# Antibody binding to a DUF982 domain-containing protein

Target, a DUF982 domain-containing protein from the Rhizobium/Agrobacterium group: MPFQSRYRPLVDSSWGNWDKPINLRLGRSSTHVVHSPQEALKLMSSEWPGERGDSYHQARRACLAFLKRQASPAQVRRAFLVAAAETGLLH

Starting antibody Fv, numbered sequentially along each chain: VH: EVQLQQSGADLVKPGASVKLSCTASGFTLSRYFIHWVKQRPEQGLEWIGRIYAYYDLTKYDPKFQGKATITTDTSSNTAYLQLSSLTSEDTAVYYCASQRPGDTTGMSYWGQGTSVTVSS VL: DIQMTQSPASLSASVGETVTITCRASGNIRNKLAWYQQKQGKSPQLLVYSASNLADGVPSRFSGSGSGTQYSLKINSLQPEDFGSYYCQHVFNSRTTFGGGTKLEIK

The predicted pose of the binder on its target:
Amino acid sequence: MPFQSRYRPLVDSSWGNWDKPINLRLGRSSTHVVHSPQEALKLMSSEWPGERGDSYHQARRACLAFLKRQASPAQVRRAFLVAAAETGLLH
Amino acid sequence: EVQLQQSGADLVKPGASVKLSCTASGFTLSRYFIHWVKQRPEQGLEWIGRIYAYYDLTKYDPKFQGKATITTDTSSNTAYLQLSSLTSEDTAVYYCASQRPGDTTGMSYWGQGTSVTVSS
Amino acid sequence: DIQMTQSPASLSASVGETVTITCRASGNIRNKLAWYQQKQGKSPQLLVYSASNLADGVPSRFSGSGSGTQYSLKINSLQPEDFGSYYCQHVFNSRTTFGGGTKLEIK
């Protein structure tokens, strides 16, 4: 009696990664490549060089919502790009 | 040499739409902020909005939401400004200008401007 | 949200005079301010960036200054080619804005 399994591992170990990563310049020689909401949150928490205004807080909230499965990677990406643009970090 | 070349003057009827172009040479347009600026006759400069095409990142002044649409064609290194539902208040010169990302130098390069006249 | 109030709206001066144009921001813009010159029938040209840095090719008789919410453009020893309109701009914000402009005319 043949056993048939339809299970296949579909989980990508890079879950949440953006198709096109975001390149930032955080200082004169400090370049970072950000691939995901998790990396964005870490960078925002430890290395954010500018003022933490409204767009920063909106991006941070989006990252946290993603971790709670309440936002998509695309929603976080746009919010993070806005914060990075307003802080002059896009590279 | 770095240059922004804009499309020629347009005469259009009220209620129509127009699409203005701004072609970059000497740099990759999608890697710069491309701004659009309106100037009515004998008036000041009004910022319409900008695009950073590499990240598909757009921003408009609230006064131009629904009026203006900024797009790019990276294969032709060209930015576009579309203005819809034209009225006499849209009669102006429209400039494109570029700004290097991660830099606070302002708009370093300007196109020559495109005159749009809306008349009945 | 940042509004830029530029004064005066118009100014008459003679060649050789020194003039000052001011720009006030509704909130602290941390020197993220540019100045532009626009001659009649021409595109604007960048004069000053980051409040006080002269753009390439700008004569040293131009200078920018200020901080916080108050900024100035000073033109020493006016030349005939300096007449035209001047605009300040708050650079790099969620909403970038121009001042209303200053028309500098020959007396």

All structures and outcomes here are computed predictions, and none has been checked by experiment.

## In and around the CDR3 loops

Problem: With the starting design as the baseline, what does VH Gln99→Thr / VH Met107→Arg / VL Leu33→Val do?

Solution: It is predicted to strengthen binding and becomes the baseline. None of these positions holds a steady target contact before or after, so the effect is probably indirect. The binder shifts, bringing VH Phe33 against target Ala85 and Glu86, and VH Tyr52 against Ala85. In exchange, VH Tyr54 releases target Lys20, and VH Tyr55 leaves target Ile22 and Asn23.

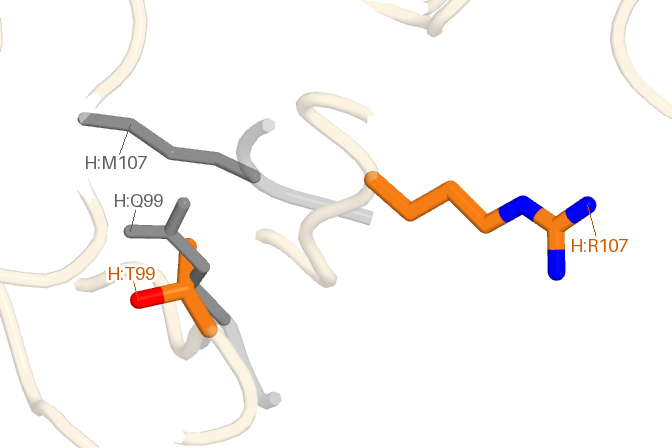
VH Gln99→Thr / VH Met107→Arg, with old side chains gray and new ones orange; target residues, blue in close-ups, are too distant to appear here. Only one of the repeated predictions is pictured each time, with dashes for its possible hydrogen bonds; the text goes by what most predictions agree on, which may be fewer bonds.

Problem: How does VH Tyr32→Arg / VL Asn93→Gly compare?

Solution: Computed binding goes up, and both changes join the baseline. VH position 32 has no lasting contact either way, and VL position 93 still only grazes target Glu86. VH Leu57 gains packing against target Arg78, but the changed residues' own contacts do not explain the result.

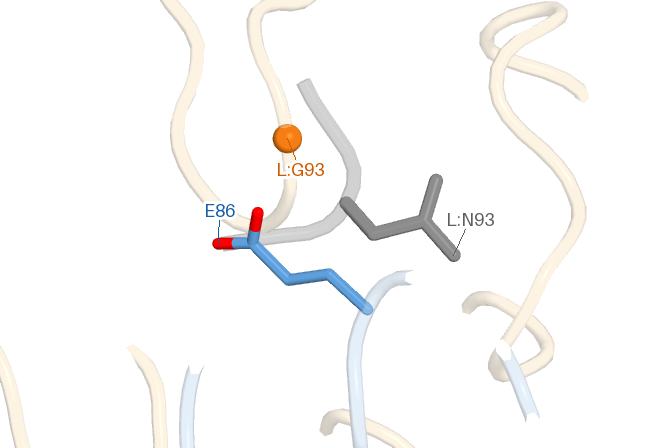
VL Asn93→Gly beside target Glu86.

## CDR-H2 and its neighbours

Problem: What follows from VH Leu57→Pro / VH Pro101→Ile?

Solution: A large predicted loss follows, so the baseline stays. VH Leu57 lay against target Arg78, Leu81 and Val82, while VH Pro101 only brushed the target. The candidate cannot be placed reliably, so its contacts are unknown. Adding one proline and removing another may reshape both loops.

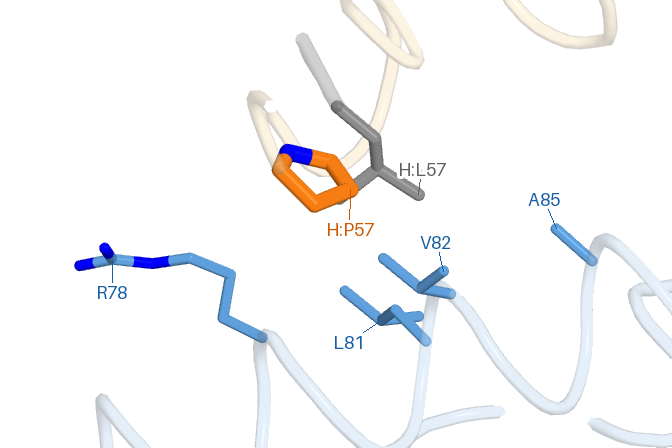
VH Leu57→Pro with target Arg78, Leu81, Val82 and Ala85.

Problem: How does VH Leu57→Phe / VH Thr104→Ile fare?

Solution: Predicted binding is greatly reduced. VH Phe57 meets the same residues as leucine, and VH Ile104 newly grazes target Glu51. However, the backbone of VH Asp56 loses its hydrogen bond to target Arg78, perhaps because the bulkier ring displaces the loop.

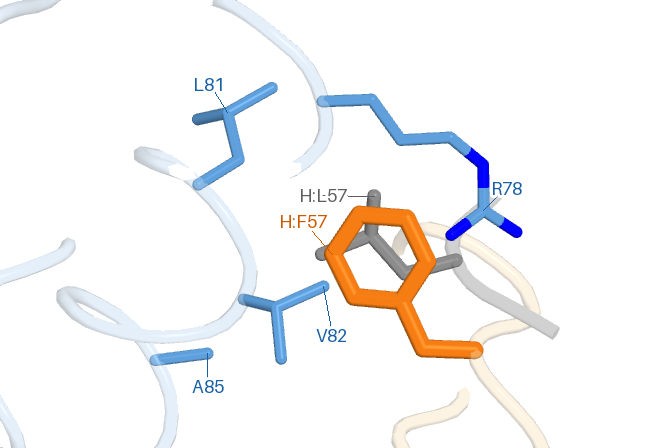
VH Leu57→Phe with target Arg78, Leu81, Val82 and Ala85.

Problem: What is the effect of VH Tyr52→Arg / VH Leu57→Ala / VL Ser94→Arg?

Solution: It is predicted to weaken binding sharply. The binder sits in a different orientation. VH position 52 trades packing on target Ala85 and Leu90 for a hydrogen bond to the target Pro49 backbone. VH Ala57 leaves leucine's patch, and VL Arg94 lacks serine's hydrogen bonding to target Glu86.

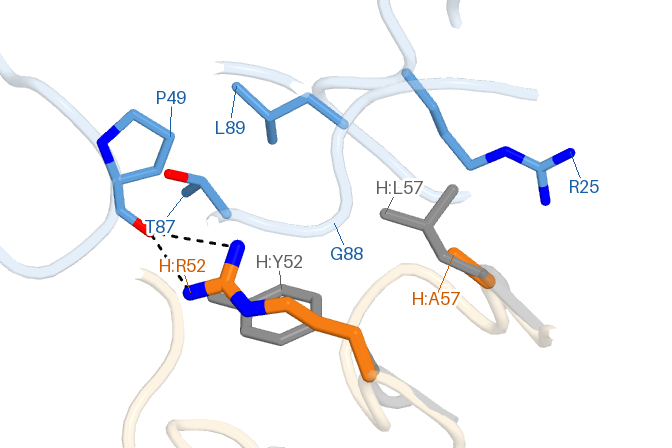
VH Tyr52→Arg / VH Leu57→Ala with target Arg25, Pro49 and Gly88.

Problem: What happens with VH Phe33→His / VH Leu57→Phe?

Solution: Computed binding goes down steeply, and no dependable complex emerges. The old side chains covered the target helix from Arg78 to Glu86. A more polar ring at VH 33 and extra bulk at VH 57 may each disturb that fit.

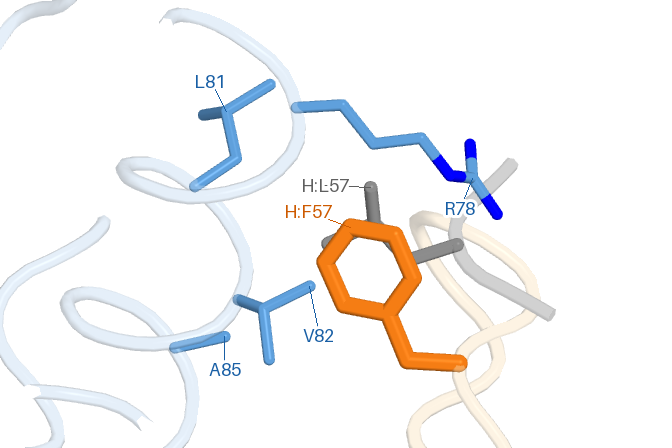
VH Leu57→Phe near target Arg78, Leu81, Val82 and Ala85.

Problem: Does VH Leu57→Tyr / VH Thr104→Leu alter the prediction?

Solution: It is predicted to impair binding severely. VH Tyr57 rests on target Val82 and Ala85, giving up Arg78 and Leu81, while VH Leu104 reaches target Gly88. The shifted binder gains contacts with target Lys20, Ile22 and His91, but target Glu86 loses its packing with VH Phe33 and its backbone hydrogen bond with VH Gly102.

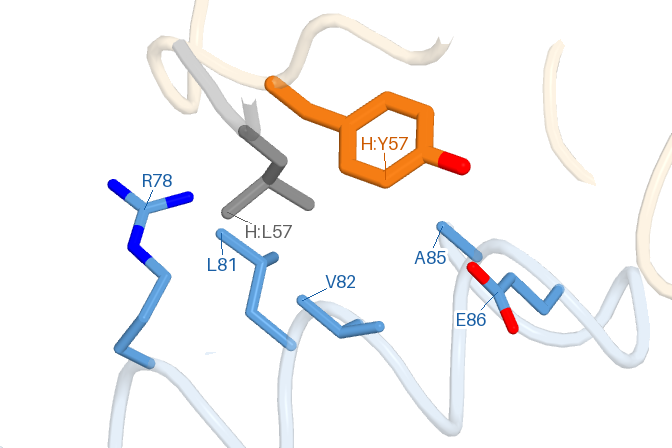
VH Leu57→Tyr with target Arg78, Leu81, Val82, Ala85 and Glu86.

Problem: What comes of VH Phe33→Ile / VH Tyr55→Ile / VL Arg30→Ser?

Solution: The predicted loss is large, and the binder's placement is uncertain. The candidate removes the VH Phe33 ring from target Ala85 and Glu86, the VH Tyr55 ring from target Leu81 and Leu90, and the VL Arg30 charge paired with target Glu51. Any of these could matter.

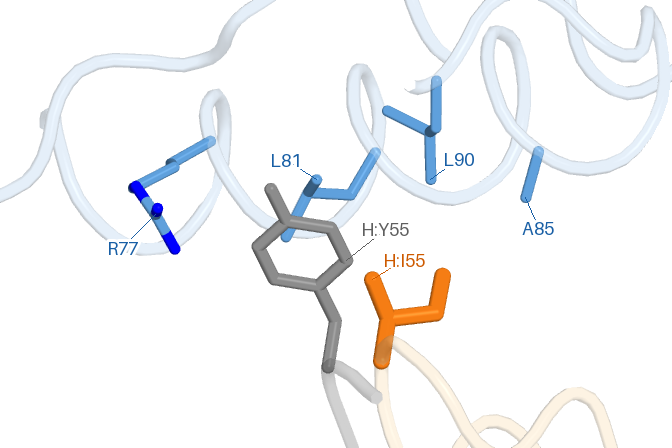
VH Tyr55→Ile with target Arg77, Leu81, Ala85 and Leu90.

Problem: Where does VH Tyr52→Arg / VH Pro101→Thr / VL Gly93→Gln lead?

Solution: Computed binding falls far below the baseline. The antibody binds in another arrangement, with VH Arg52 and Thr101 hydrogen bonding to the target Pro49 backbone and VL Gln93 against target Ala85. Charged arginine plausibly suits the nonpolar target Ala85 and Leu90 less well than tyrosine's ring.

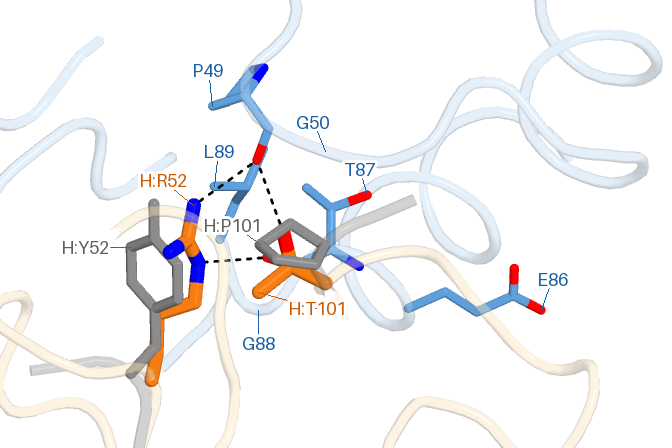
VH Tyr52→Arg / VH Pro101→Thr with target Pro49, Thr87 and Gly88.

Problem: What does VH Arg31→Phe / VH Tyr52→Phe do?

Solution: Predicted binding is essentially unchanged, and the baseline is kept. VH Phe31 lies against target Leu90 and His91, which arginine only skimmed. VH Phe52 preserves the packing on target Ala85 and Leu90. The tyrosine hydroxyl therefore seems dispensable, although the changes could offset each other.

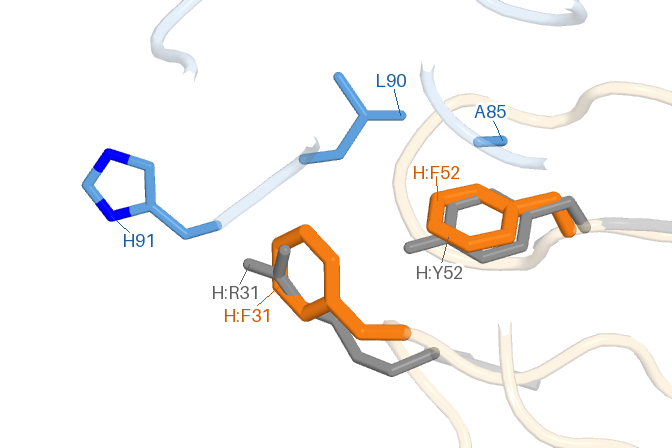
VH Arg31→Phe / VH Tyr52→Phe with target Ala85, Leu90 and His91.

## The loops around target Glu86

Problem: How does VH Arg50→Ser / VH Pro101→Tyr / VH Gly102→Ser perform?

Solution: It is predicted to weaken binding greatly. VH Arg50 and Pro101 made only glancing contacts, but VH Gly102 bonded backbone to backbone with target Glu86. VH Ser102 bonds to target Arg25 instead, as the binder slides toward target Lys20, Ile22 and Asn23. Glycine may allow a loop shape that other residues resist.

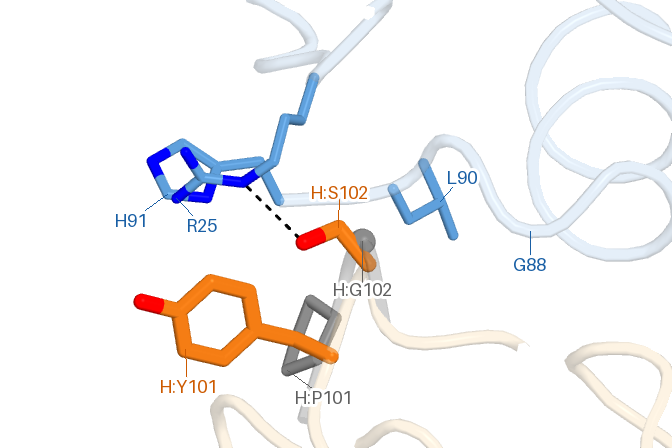
VH Pro101→Tyr / VH Gly102→Ser with target Arg25, Gly88, Leu90 and His91.

Problem: What results from VH Phe33→Val / VH Asp56→Arg / VL Gly93→Lys?

Solution: Predicted binding is reduced. The smaller VH Val33 loses the ring's packing, and VH Arg56 loses the backbone hydrogen bond to target Arg78. VL Lys93 reaches target Thr87 and Gly88, but the shifted binder no longer holds VH Leu57 against target Arg78 and Val82.

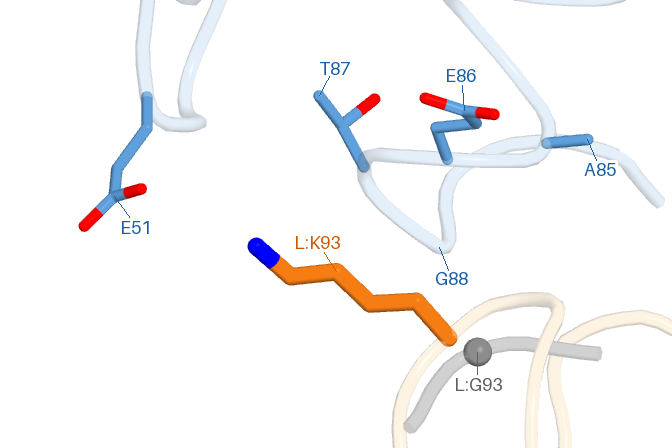
VL Gly93→Lys with target Glu86, Thr87 and Gly88.

Problem: What about VH Leu57→Ile / VL Ser94→Met?

Solution: Computed binding drops sharply. VH Ile57 keeps only target Leu81 from leucine's patch, and VL Met94, lacking a hydroxyl, scarcely reaches target Glu86. As the binder shifts, VH Phe33 and Tyr52 leave target Ala85. A new salt bridge from VH Lys59 to target Glu86 apparently does not compensate.

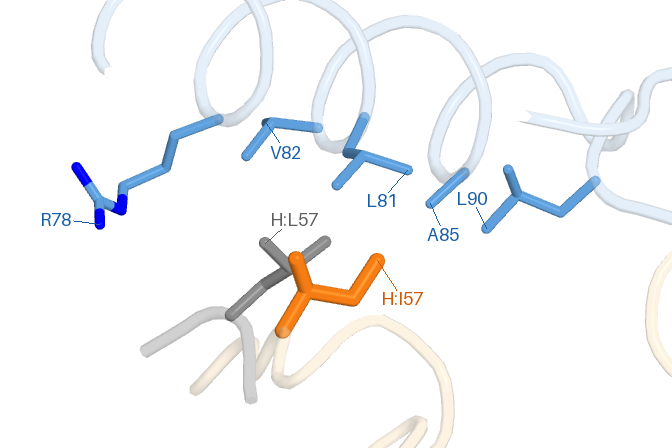
VH Leu57→Ile with target Arg78, Leu81 and Val82.

Problem: How does VH Arg31→Lys / VH Thr58→Asn / VL Gly93→Lys compare with the baseline?

Solution: It is predicted to impair binding. VH Lys31 grazes target His91 but no longer Leu90. Other light contacts become firmer: the VH Asn58 backbone bonds to target Arg78, and VL Lys93 lies against target Glu86. These contacts do not explain the loss.

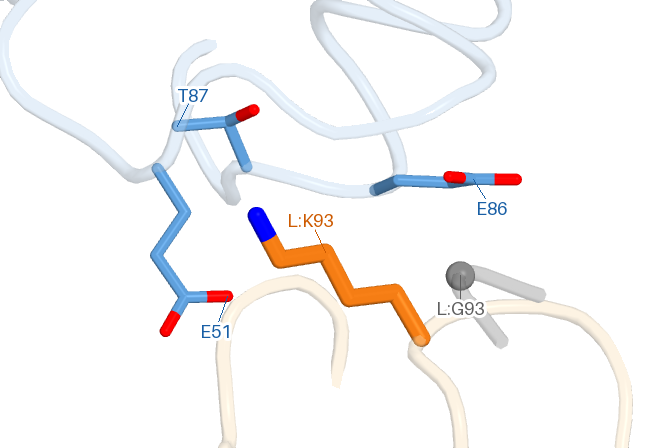
VL Gly93→Lys with target Glu51, Glu86 and Thr87.

Problem: What is expected of VH Arg50→Asn / VH Tyr52→Trp / VL Ser94→Arg?

Solution: A large predicted loss. VL Arg94 replaces serine's hydrogen bonding to target Glu86 with a salt bridge, but the binder moves. VH Asn50 has no steady contact, VH Trp52 covers target Leu90 and His91 without Ala85, and VH Phe33 loses its helix packing. The bulkier residues may not fit the baseline arrangement.

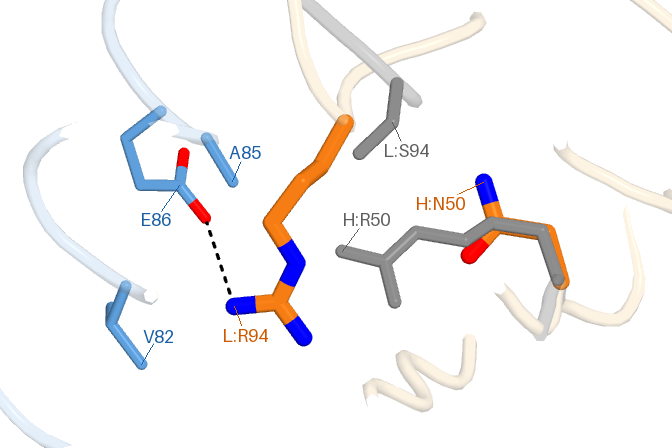
VH Arg50→Asn / VL Ser94→Arg with target Val82, Ala85 and Glu86.

Problem: How does VH Tyr52→Arg / VH Gly102→Pro fare?

Solution: Predicted binding is much reduced, with no trustworthy bound structure. The ring over target Ala85 and Leu90 is gone. Proline, rigid and without a backbone NH, may also disrupt the hydrogen bond that VH Gly102 made with target Glu86.

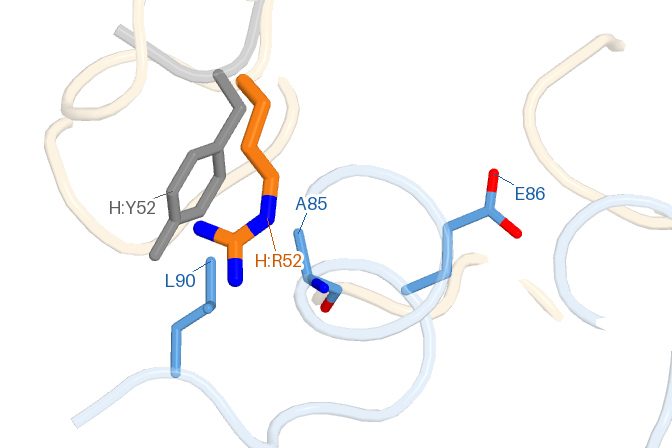
VH Tyr52→Arg, laid onto the baseline complex, with target Ala85, Glu86 and Leu90.

## The whole interface

The best design is the second candidate, carrying VH Tyr32→Arg / VH Gln99→Thr / VH Met107→Arg / VL Leu33→Val / VL Asn93→Gly. Its predicted binding is far better than at the start, and its interface is modelled with confidence.

Final sequence: VH: EVQLQQSGADLVKPGASVKLSCTASGFTLSRRFIHWVKQRPEQGLEWIGRIYAYYDLTKYDPKFQGKATITTDTSSNTAYLQLSSLTSEDTAVYYCASTRPGDTTGRSYWGQGTSVTVSS VL: DIQMTQSPASLSASVGETVTITCRASGNIRNKVAWYQQKQGKSPQLLVYSASNLADGVPSRFSGSGSGTQYSLKINSLQPEDFGSYYCQHVFGSRTTFGGGTKLEIK

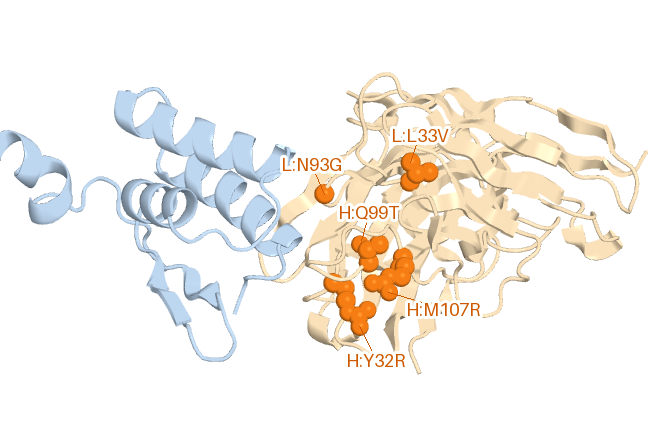
The final complex, with the target pale blue, the binder pale orange and side chains that differ from the start as orange spheres.

The predictions favor nonpolar packing along the target's Arg78 to Glu86 helix and nearby Leu90. This comes from aromatic rings at VH 33, 52 and 55, with tyrosine or phenylalanine at 52, and from leucine at VH 57.

Polar contacts surround this patch. Small VL Ser94 and the VH Gly102 backbone hydrogen bond to target Glu86, and the VH Asp56 backbone to target Arg78. Positive side chains meet the acidic residues: VL Arg30 and Lys32 pair with target Glu51, and VL Arg95 with target Asp54.

Because changes always come in groups, individual preferences remain inferences. The predictions favor keeping these contact residues and adjusting the positions around them. They disfavor replacing VH Leu57, Phe33 or Gly102, putting arginine or tryptophan at VH 52, placing long side chains at VL 93 or 94, and trading helix contacts for new ones elsewhere.